Q: The site on this RidA family protein from Alphaproteobacteria has a single tryptophan, on a helix. What does a nanobody meet around it?

Target: MPDDERVKALFTEWGFSDAVVTGDTVYLSGVVAALRPGETDLKLAYTRAMDRLGIILGRAGVTWDDVVEMTTYHTDIPGQMPTFKEVKHLYVKAPFPAWTAIGITRLVPDNGITEIKLVAKLPKKKDGSGTP

Starting nanobody: QVQLVESGGGLVQAGGSLRLSCAASGYTLDYDDVGWFRQAPGKEREGVAAMIERFDMTLYADSVKGRFTISRDKGKNTVYLQMDSLKPEDTATYYCAAGFRLYNRKLYGHWGQGTQVTVSS

Folding the sequences together gives this model.
């Protein structure tokens, strides 16, 4: 119902937007793929993260096809990249976005394996007519 | 139309347990941030527990940490609050909420109507 000061304080502490739309560009906060307790299958963690990204994209008015840049931050590239590429293939299709992948020491949650950061462009408005 | 409906409230003696449920319809909770909030009479509404999906992480108010557990069942489009070792000070109306933030465009936080929890001494 009403937004009071206490409600805002809990969420404001972490201070982020899931997406920022400015002009024709959509900047998504990175989403962390993380293993759940007892979970060893990296595909599960990646699928959850990619599905969440898809929902955020859709709510921002774009799709995976509108993604122009992807940056991925991995805690163990040799151990994780083969599975990440397999799952990524299910969501990211040609023509491919620009992609940077780097190794890092750790992510915010201890159980995080990869953080995935996207930038997308809103589809051009239809003017249906002469482009000069 | 989006609805969040809380259930599982009631009267319980101090030291007891309750499990609150929040079922969504017209809206898929699977990947949204979700939270439980409470408001006692004459007090401000306060956050109790939240799942922050971006980090796959849960947050708890200090007053309930170790006693309350938020969880979700994606197959049932439902969020739970397991409340153990209940104290009279936990007496309040409990609300669930779900949502997601865009910087330049408001998206509603969706809120339930609340369920009463009363903890007697």
């Amino acid at each position: 119902m009403p937004d009071d000061e206490r409600v805002k304080a809990l969420f404001t502490e972490w201070g982020f937007s899931d997406a920022v739309v400015t002009g024709d560009t959509v900047y998504l906060s990175g989403v962390v793929a993380a293993l759940r307790p007892g979970e060893t299958d990296l595909k599960l963690a990646y699928t959850r993260a990619m599905d969440r990204l898809g929902i955020i994209l859709g709510r921002a008015g774009v799709t995976w096809d509108d993604v122009v840049e992807m940056t991925t931050y991995h805690t163990d590239i040799p151990g994780q990249m083969p599975t990440f590429k397999e799952v990524k293939h299910l969501y990211v299709k040609a023509p491919f976005p620009a992609w940077t992948a780097i190794g890092i020491t750790r992510l915010v949650p201890d159980n995080g394996i990869t953080e995935i950061k996207l930038v997308a462009k809103l589809p051009k408005k239809k003017d249906g007519s002469g482009t000069p | 139309q989006v609805q969040l409906v809380e259930s599982g409230g009631g009267l319980v003696q101090a030291g007891g347990s309750l499990r609150l449920s929040c079922a969504a319809s017209g809206y898929t909770l699977d990947y949204d941030d979700v939270g439980w909030f409470r408001q006692a009479p004459g007090k401000e509404r306060e956050g109790v527990a939240a799942m922050i999906e971006r980090f796959d992480m849960t947050l708890y108010a200090d007053s309930v940490k170790g006693r309350f557990t938020i969880s979700r069942d994606k197959g049932k489009n439902t969020v739970y609050l397991q409340m153990d070792s209940l104290k009279p000070e936990d007496t309040a109306t409990y609300y669930c909420a779900a949502g997601f933030r865009l910087y330049n465009r408001k998206l509603y936080g969706h809120w339930g109507q609340g369920t009463q929890v009363t903890v007697s001494s």

A: The target offers hydrophobic Phe11 beside that Trp14, a stretch from Ser17 to Val21 running into a strand, and helical Arg52 and Arg59. Numbering is sequential along each chain, not by an antibody scheme. All structures and effects here come from computer predictions, with nothing measured in a lab.

Q: What does Arg101Thr do in the binder's CDR3?

A: The mutant is predicted to bind more weakly than the reference, the best design so far. Arg101 rests against target Ser17 and makes backbone hydrogen bonds with Asp18 and Ala19. With threonine the binder has no reliable placement, so the cause is unclear.

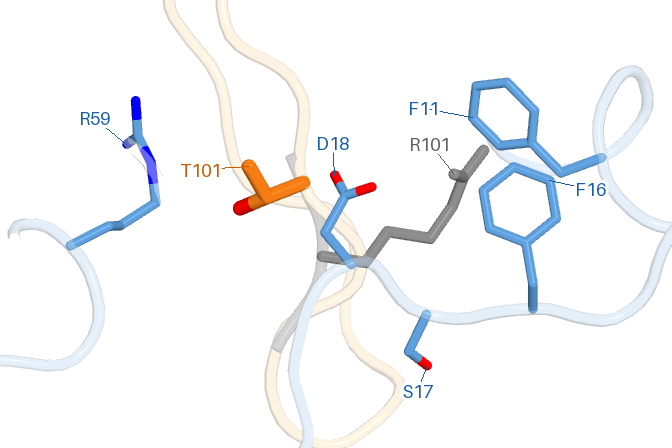
Arg101Thr near target Ser17 and Asp18, with the old side chain gray, the new one orange and target residues blue. Throughout, dashed lines are the polar contacts of just the one model drawn; some don't hold up in repeat predictions, and the text doesn't count them.

Q: And Glu53Arg/Arg54Asn/Asp56Ser/Arg101Lys, mostly in CDR2?

A: Predicted binding is much weaker, with no dependable arrangement. In the reference, binder Arg54 lies against target Phe16, hydrogen bonds to Gly30's backbone and pairs with Glu115, while binder Asp56 pairs with target Arg36. Short, neutral replacements cannot form those salt bridges, a plausible cost.

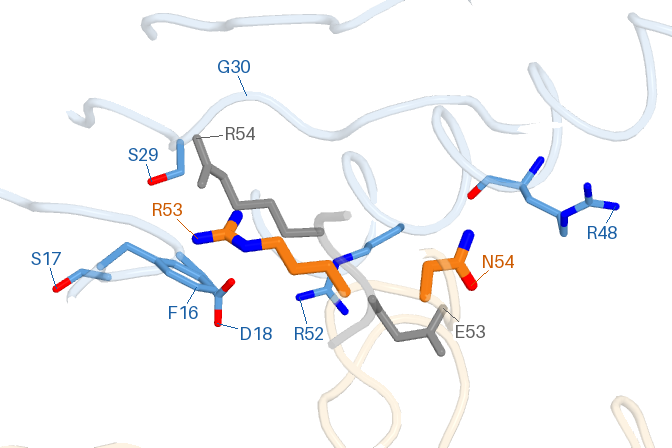
Arg54Asn and Glu53Arg laid onto the earlier pose, near target Phe16, Gly30 and Arg52.

Q: What about Asp32Phe/Arg105Trp?

A: This mutant is expected to bind much more weakly, and its position is uncertain. Phenylalanine gives up the salt bridge from CDR1's Asp32 to target Arg59. Binder Arg105 has no steady contact to lose, though tryptophan's bulk could also matter.

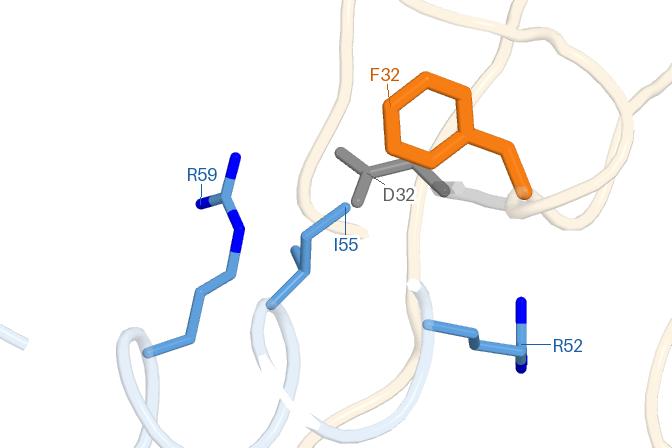
Asp32Phe beside target Arg52, Ile55 and Arg59.

Q: How does Leu102Ile fare?

A: It is predicted to bind more weakly. Leucine sits against target Ala19, whereas isoleucine only grazes Ala19, Val21 and Ala60, and binder Phe100 loses target Ile56. Branching nearer the backbone may fit poorly in this version of the loop.

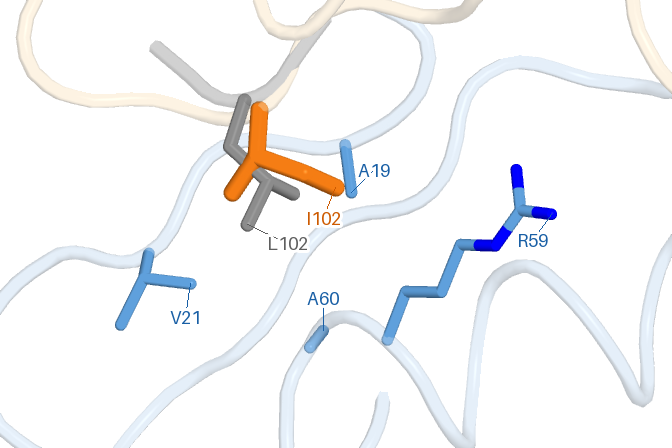
Leu102Ile near target Ala19, Val21 and Ala60.

Q: And Glu53Asp/Phe55Val/Arg101Lys/Leu102Trp?

A: Much weaker binding is predicted, without a trustworthy pose. Binder Phe55 normally nestles against target Trp14, Val108 and Pro109. Valine probably cannot cover that hydrophobic patch, but the other swaps may share the blame.

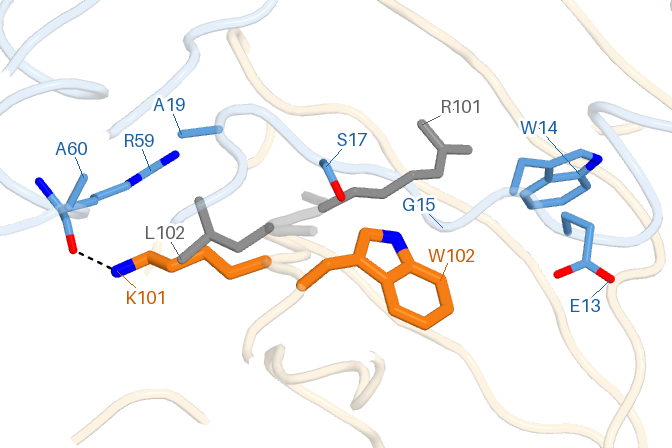
Arg101Lys and Leu102Trp near target Ser17, Ala19 and Arg59.

Q: What happens with Tyr27Phe/Arg54Glu/Phe55Met?

A: The mutant is predicted to bind far more weakly and finds no clear placement. Binder Tyr27, against target Arg59, loses its hydroxyl, and position 55 loses its ring. Glu54 would face target Glu115, plausibly turning attraction into repulsion.

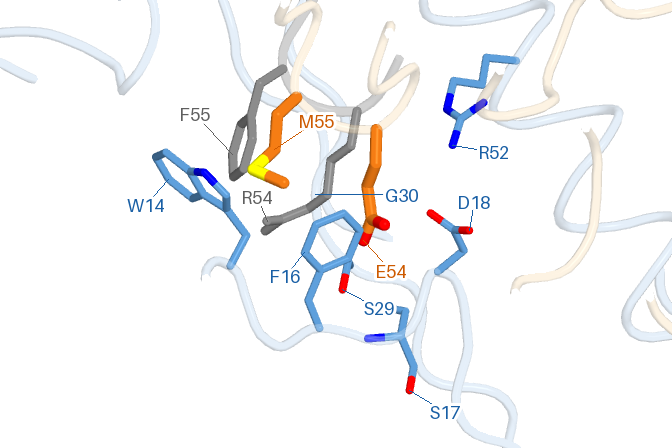
Arg54Glu and Phe55Met laid onto the earlier pose, near target Trp14, Phe16 and Gly30.

Q: And Asp32Phe/Arg54Trp/Asp56Ala/Phe100Asn?

A: Computed binding is far weaker, and the pose is unresolved. The swaps remove the partners of target Arg59, Glu115 and Arg36, plus the ring that meets target Asp18, Ile56 and Arg59. Their separate costs are unknown.

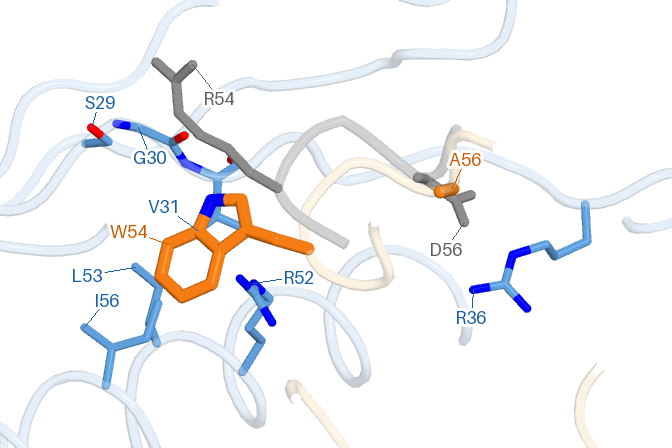
Arg54Trp and Asp56Ala laid onto the earlier pose, near target Gly30, Val31 and Arg36.

Q: What comes of Leu59Gln/Arg101Thr/Leu102Ile?

A: It is predicted to bind more tightly and becomes the reference. Where CDR2's Leu59 only brushes target Trp14, glutamine hydrogen bonds to Trp14, Glu13 and Leu10's backbone. CDR3 rearranges: Thr101 hydrogen bonds to target Arg59, Ile102 takes over backbone pairing with Asp18, and Phe100 moves to Phe11. Both CDR3 swaps are unfavorable alone, so glutamine may be compensating, though it is never tested by itself.

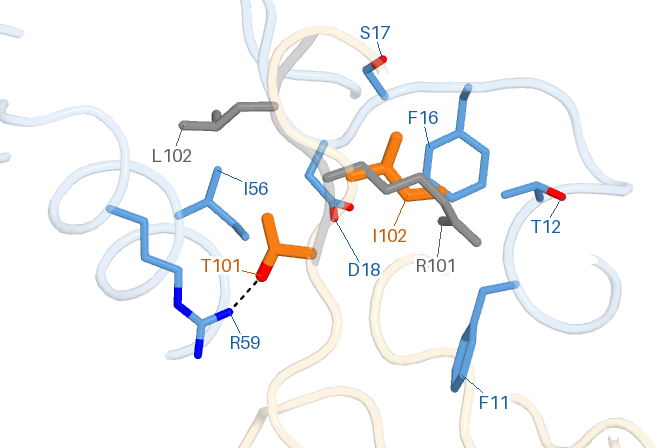
Arg101Thr and Leu102Ile near target Ser17, Asp18 and Arg59.

Q: And Gly99Val, in CDR3?

A: Predicted binding is about the same, so the reference stays. Glycine scarcely reaches target Arg59, while valine settles against Phe11. That gain may be offset by losses elsewhere, including binder Asp32's salt bridge to target Arg52.

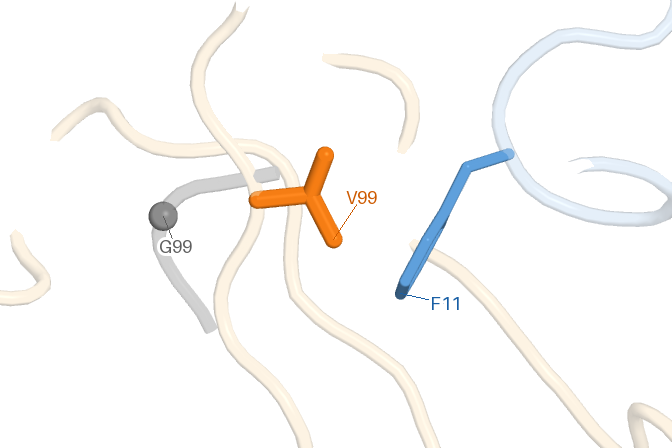
Gly99Val beside target Phe11, with the old binder laid onto the new pose.

Q: What does Ile102His do?

A: It leaves predicted binding essentially unchanged and is not kept. Histidine loses isoleucine's contacts with target Thr12 and Ser17 but preserves backbone pairing with Asp18. In this arrangement, the backbone seems to matter more than the side chain.

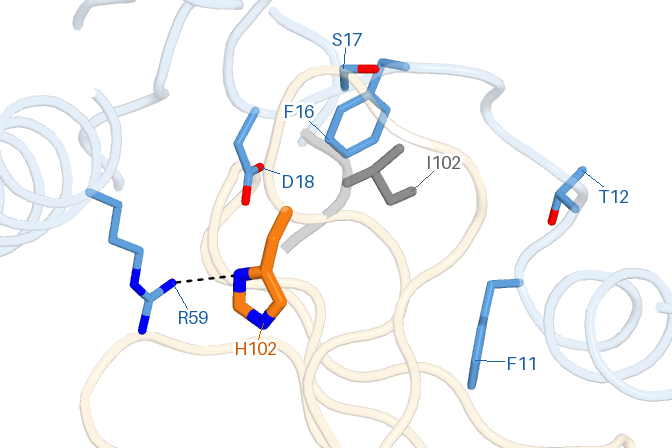
Ile102His near target Thr12, Ser17 and Asp18.

Q: How about Tyr31Glu/Glu53Asp/Tyr103Met?

A: This one is expected to bind much more weakly. CDR1's Tyr31 lies along target Arg48, Asp51, Arg52 and Ile55, whereas glutamate hardly reaches Arg52 and might be repelled by Asp51. Binder Asp53 still meets Arg52. Met103 keeps target Ala19 and Ala60 but trades Val21 for Arg59.

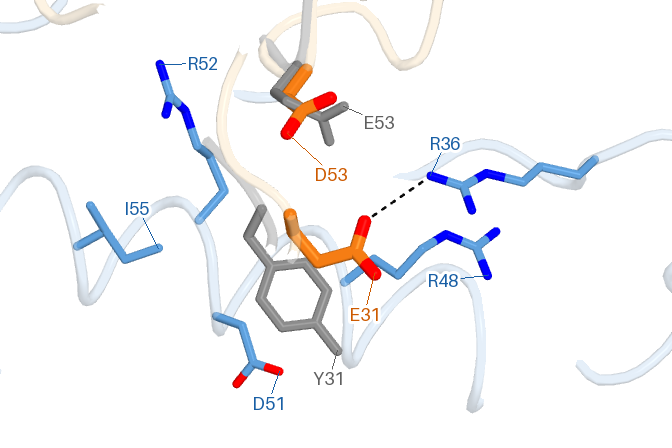
Tyr31Glu and Glu53Asp near target Arg48, Asp51 and Arg52.

Q: And Tyr31Gly/Tyr103Arg?

A: Tighter binding is predicted, making this the reference. Glycine surrenders the tyrosine's contacts, so that ring is dispensable here. The binder shifts, and Glu53 gains a salt bridge to target Arg52 as Asp32 and Asp33 lose theirs. Where Tyr103 lies against the target, Arg103 pairs its backbone with target Ala19 and Val21. This strand-like pairing may explain the gain, though neither swap is isolated.

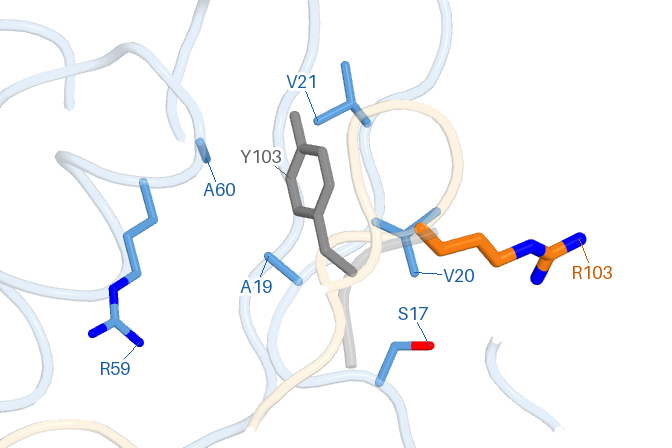
Tyr103Arg along target Ala19, Val20 and Val21.

Q: What about Gln59Leu/Arg103Asn/Asn104Gly?

A: The mutant is predicted to bind more weakly, in a shifted pose. Leucine cannot make glutamine's hydrogen bonds to target Glu13 and Trp14. Asn103 keeps backbone pairing with target Ala19 and still bonds to Val21, but Gly104 switches from Val21 to Ser17, and binder Arg105 loses Val21 and Ala60. Either region could be responsible.

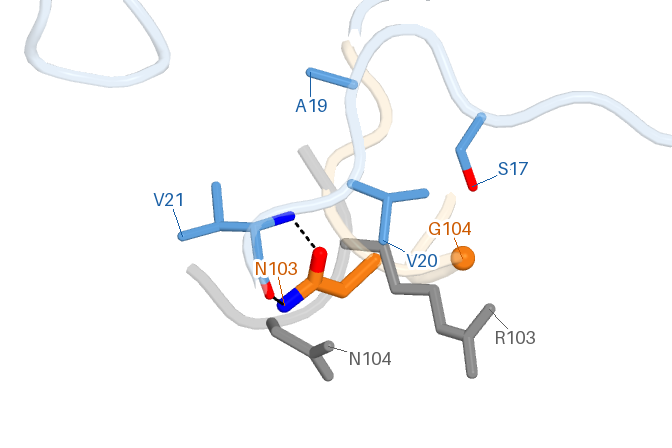
Arg103Asn and Asn104Gly near target Ser17, Ala19 and Val21.

Q: And Leu107Asn, in CDR3?

A: It is predicted to bind more tightly and is carried forward. Leucine just skims target Met1, and asparagine has no steady partner. Target Arg52 exchanges its bonds with binder Glu53 for one with Gly31's backbone. These contacts do not explain the improvement.

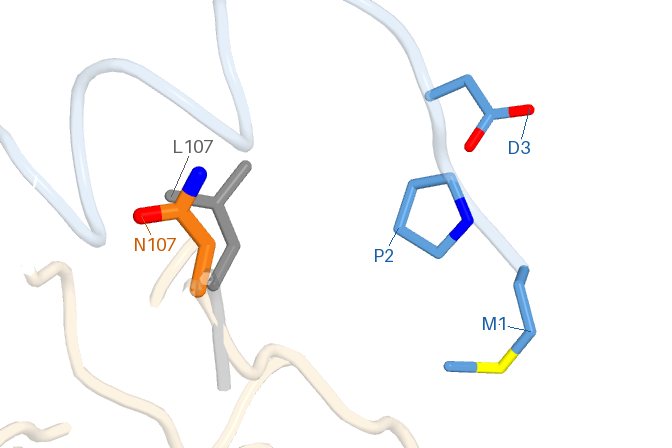
Leu107Asn near target Met1, Pro2 and Asp3.

Q: What does Thr28Asn/Thr58Asp/Gly99Val/Arg105Lys do?

A: Predicted binding tightens, and this becomes the reference. Asn28 makes a backbone hydrogen bond to target Arg59, which threonine only grazes. Val99 reaches target Phe11, and Lys105 keeps Val21 and Ala60 while adding a bond to Ala60's backbone. Binder position 58 has no steady contact either way. Binder Tyr27 also bonds to Arg59, and Phe100 regains target Asp18 and Ile56. Since Val99 alone is neutral in an earlier background, the benefit may be shared.

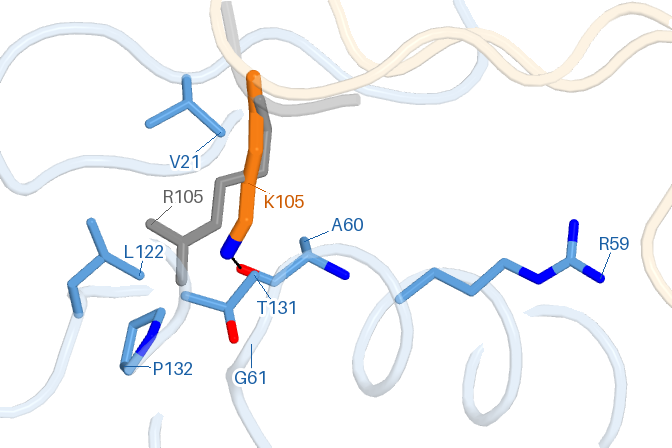
Arg105Lys near target Val21, Arg59 and Ala60.

Q: And Tyr27Asp/Asp30Phe/Asp33Ile/Val99Ala?

A: Much weaker binding is predicted. Ile33 and Ala99 both still touch target Phe11, but Asp27 loses tyrosine's hydrogen bond to target Arg59. Phe30 trades target Ile55 for a backbone bond to Arg59. Binder Asp32 leaves Arg59 and approaches target Asp18, so a lost salt bridge and new repulsion are likely contributors.

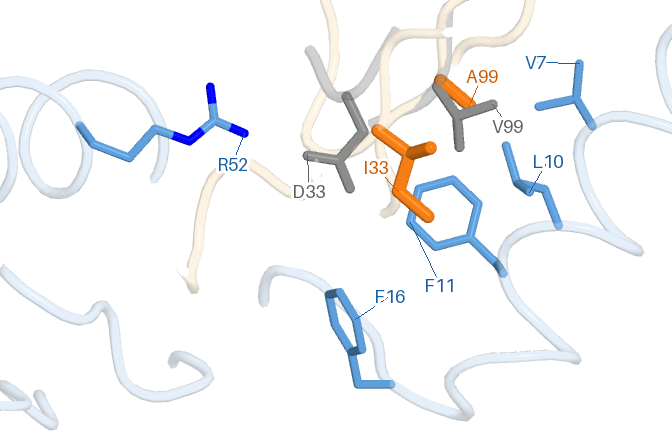
Asp33Ile and Val99Ala near target Val7, Phe11 and Phe16.

Q: Which design comes out best?

A: The reference ending with Thr28Asn/Thr58Asp/Gly99Val/Arg105Lys, which also carries Tyr31Gly/Leu59Gln/Arg101Thr/Leu102Ile/Tyr103Arg/Leu107Asn. It is predicted to bind far more tightly than the start, with a confidently modelled interface.

Final nanobody: QVQLVESGGGLVQAGGSLRLSCAASGYNLDGDDVGWFRQAPGKEREGVAAMIERFDMDQYADSVKGRFTISRDKGKNTVYLQMDSLKPEDTATYYCAAVFTIRNKKNYGHWGQGTQVTVSS

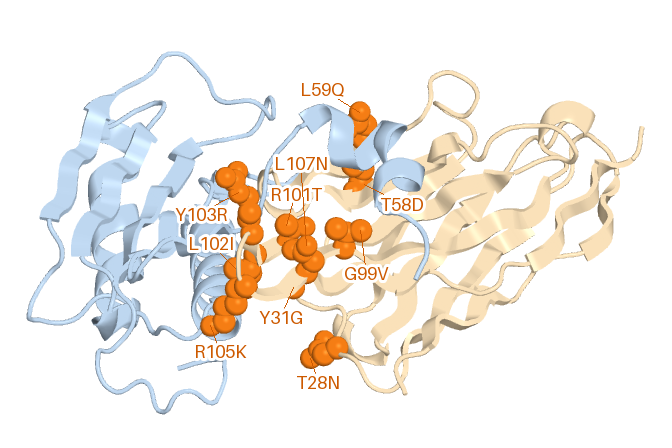
The final complex, with the target pale blue, the binder pale orange and side chains that differ from the start as orange spheres.

Q: What does this target want from a binder?

A: The predictions favor a CDR2 with Arg54 reaching target Glu115, aromatic Phe55 against Trp14 and Pro109, acidic Asp56 facing Arg36 and Arg48, and polar Gln59 bonding to Trp14. In CDR1, they favor Tyr27's hydrogen bond and Asp32's charge at target Arg59. Binder Ile52 and Val99 supply hydrophobic cover for target Phe11, and Phe100 for Ile56. Binder residues 101 to 104 run along target Asp18 to Val21, largely through backbone bonds, with side-chain preferences that depend on context.

Mutants that strip those salt bridges, replace Phe55 or put an acid at binder position 27, 31 or 54 all fare poorly in the predictions. Those swaps come in groups, so the combinations are more clearly worth avoiding than any single change.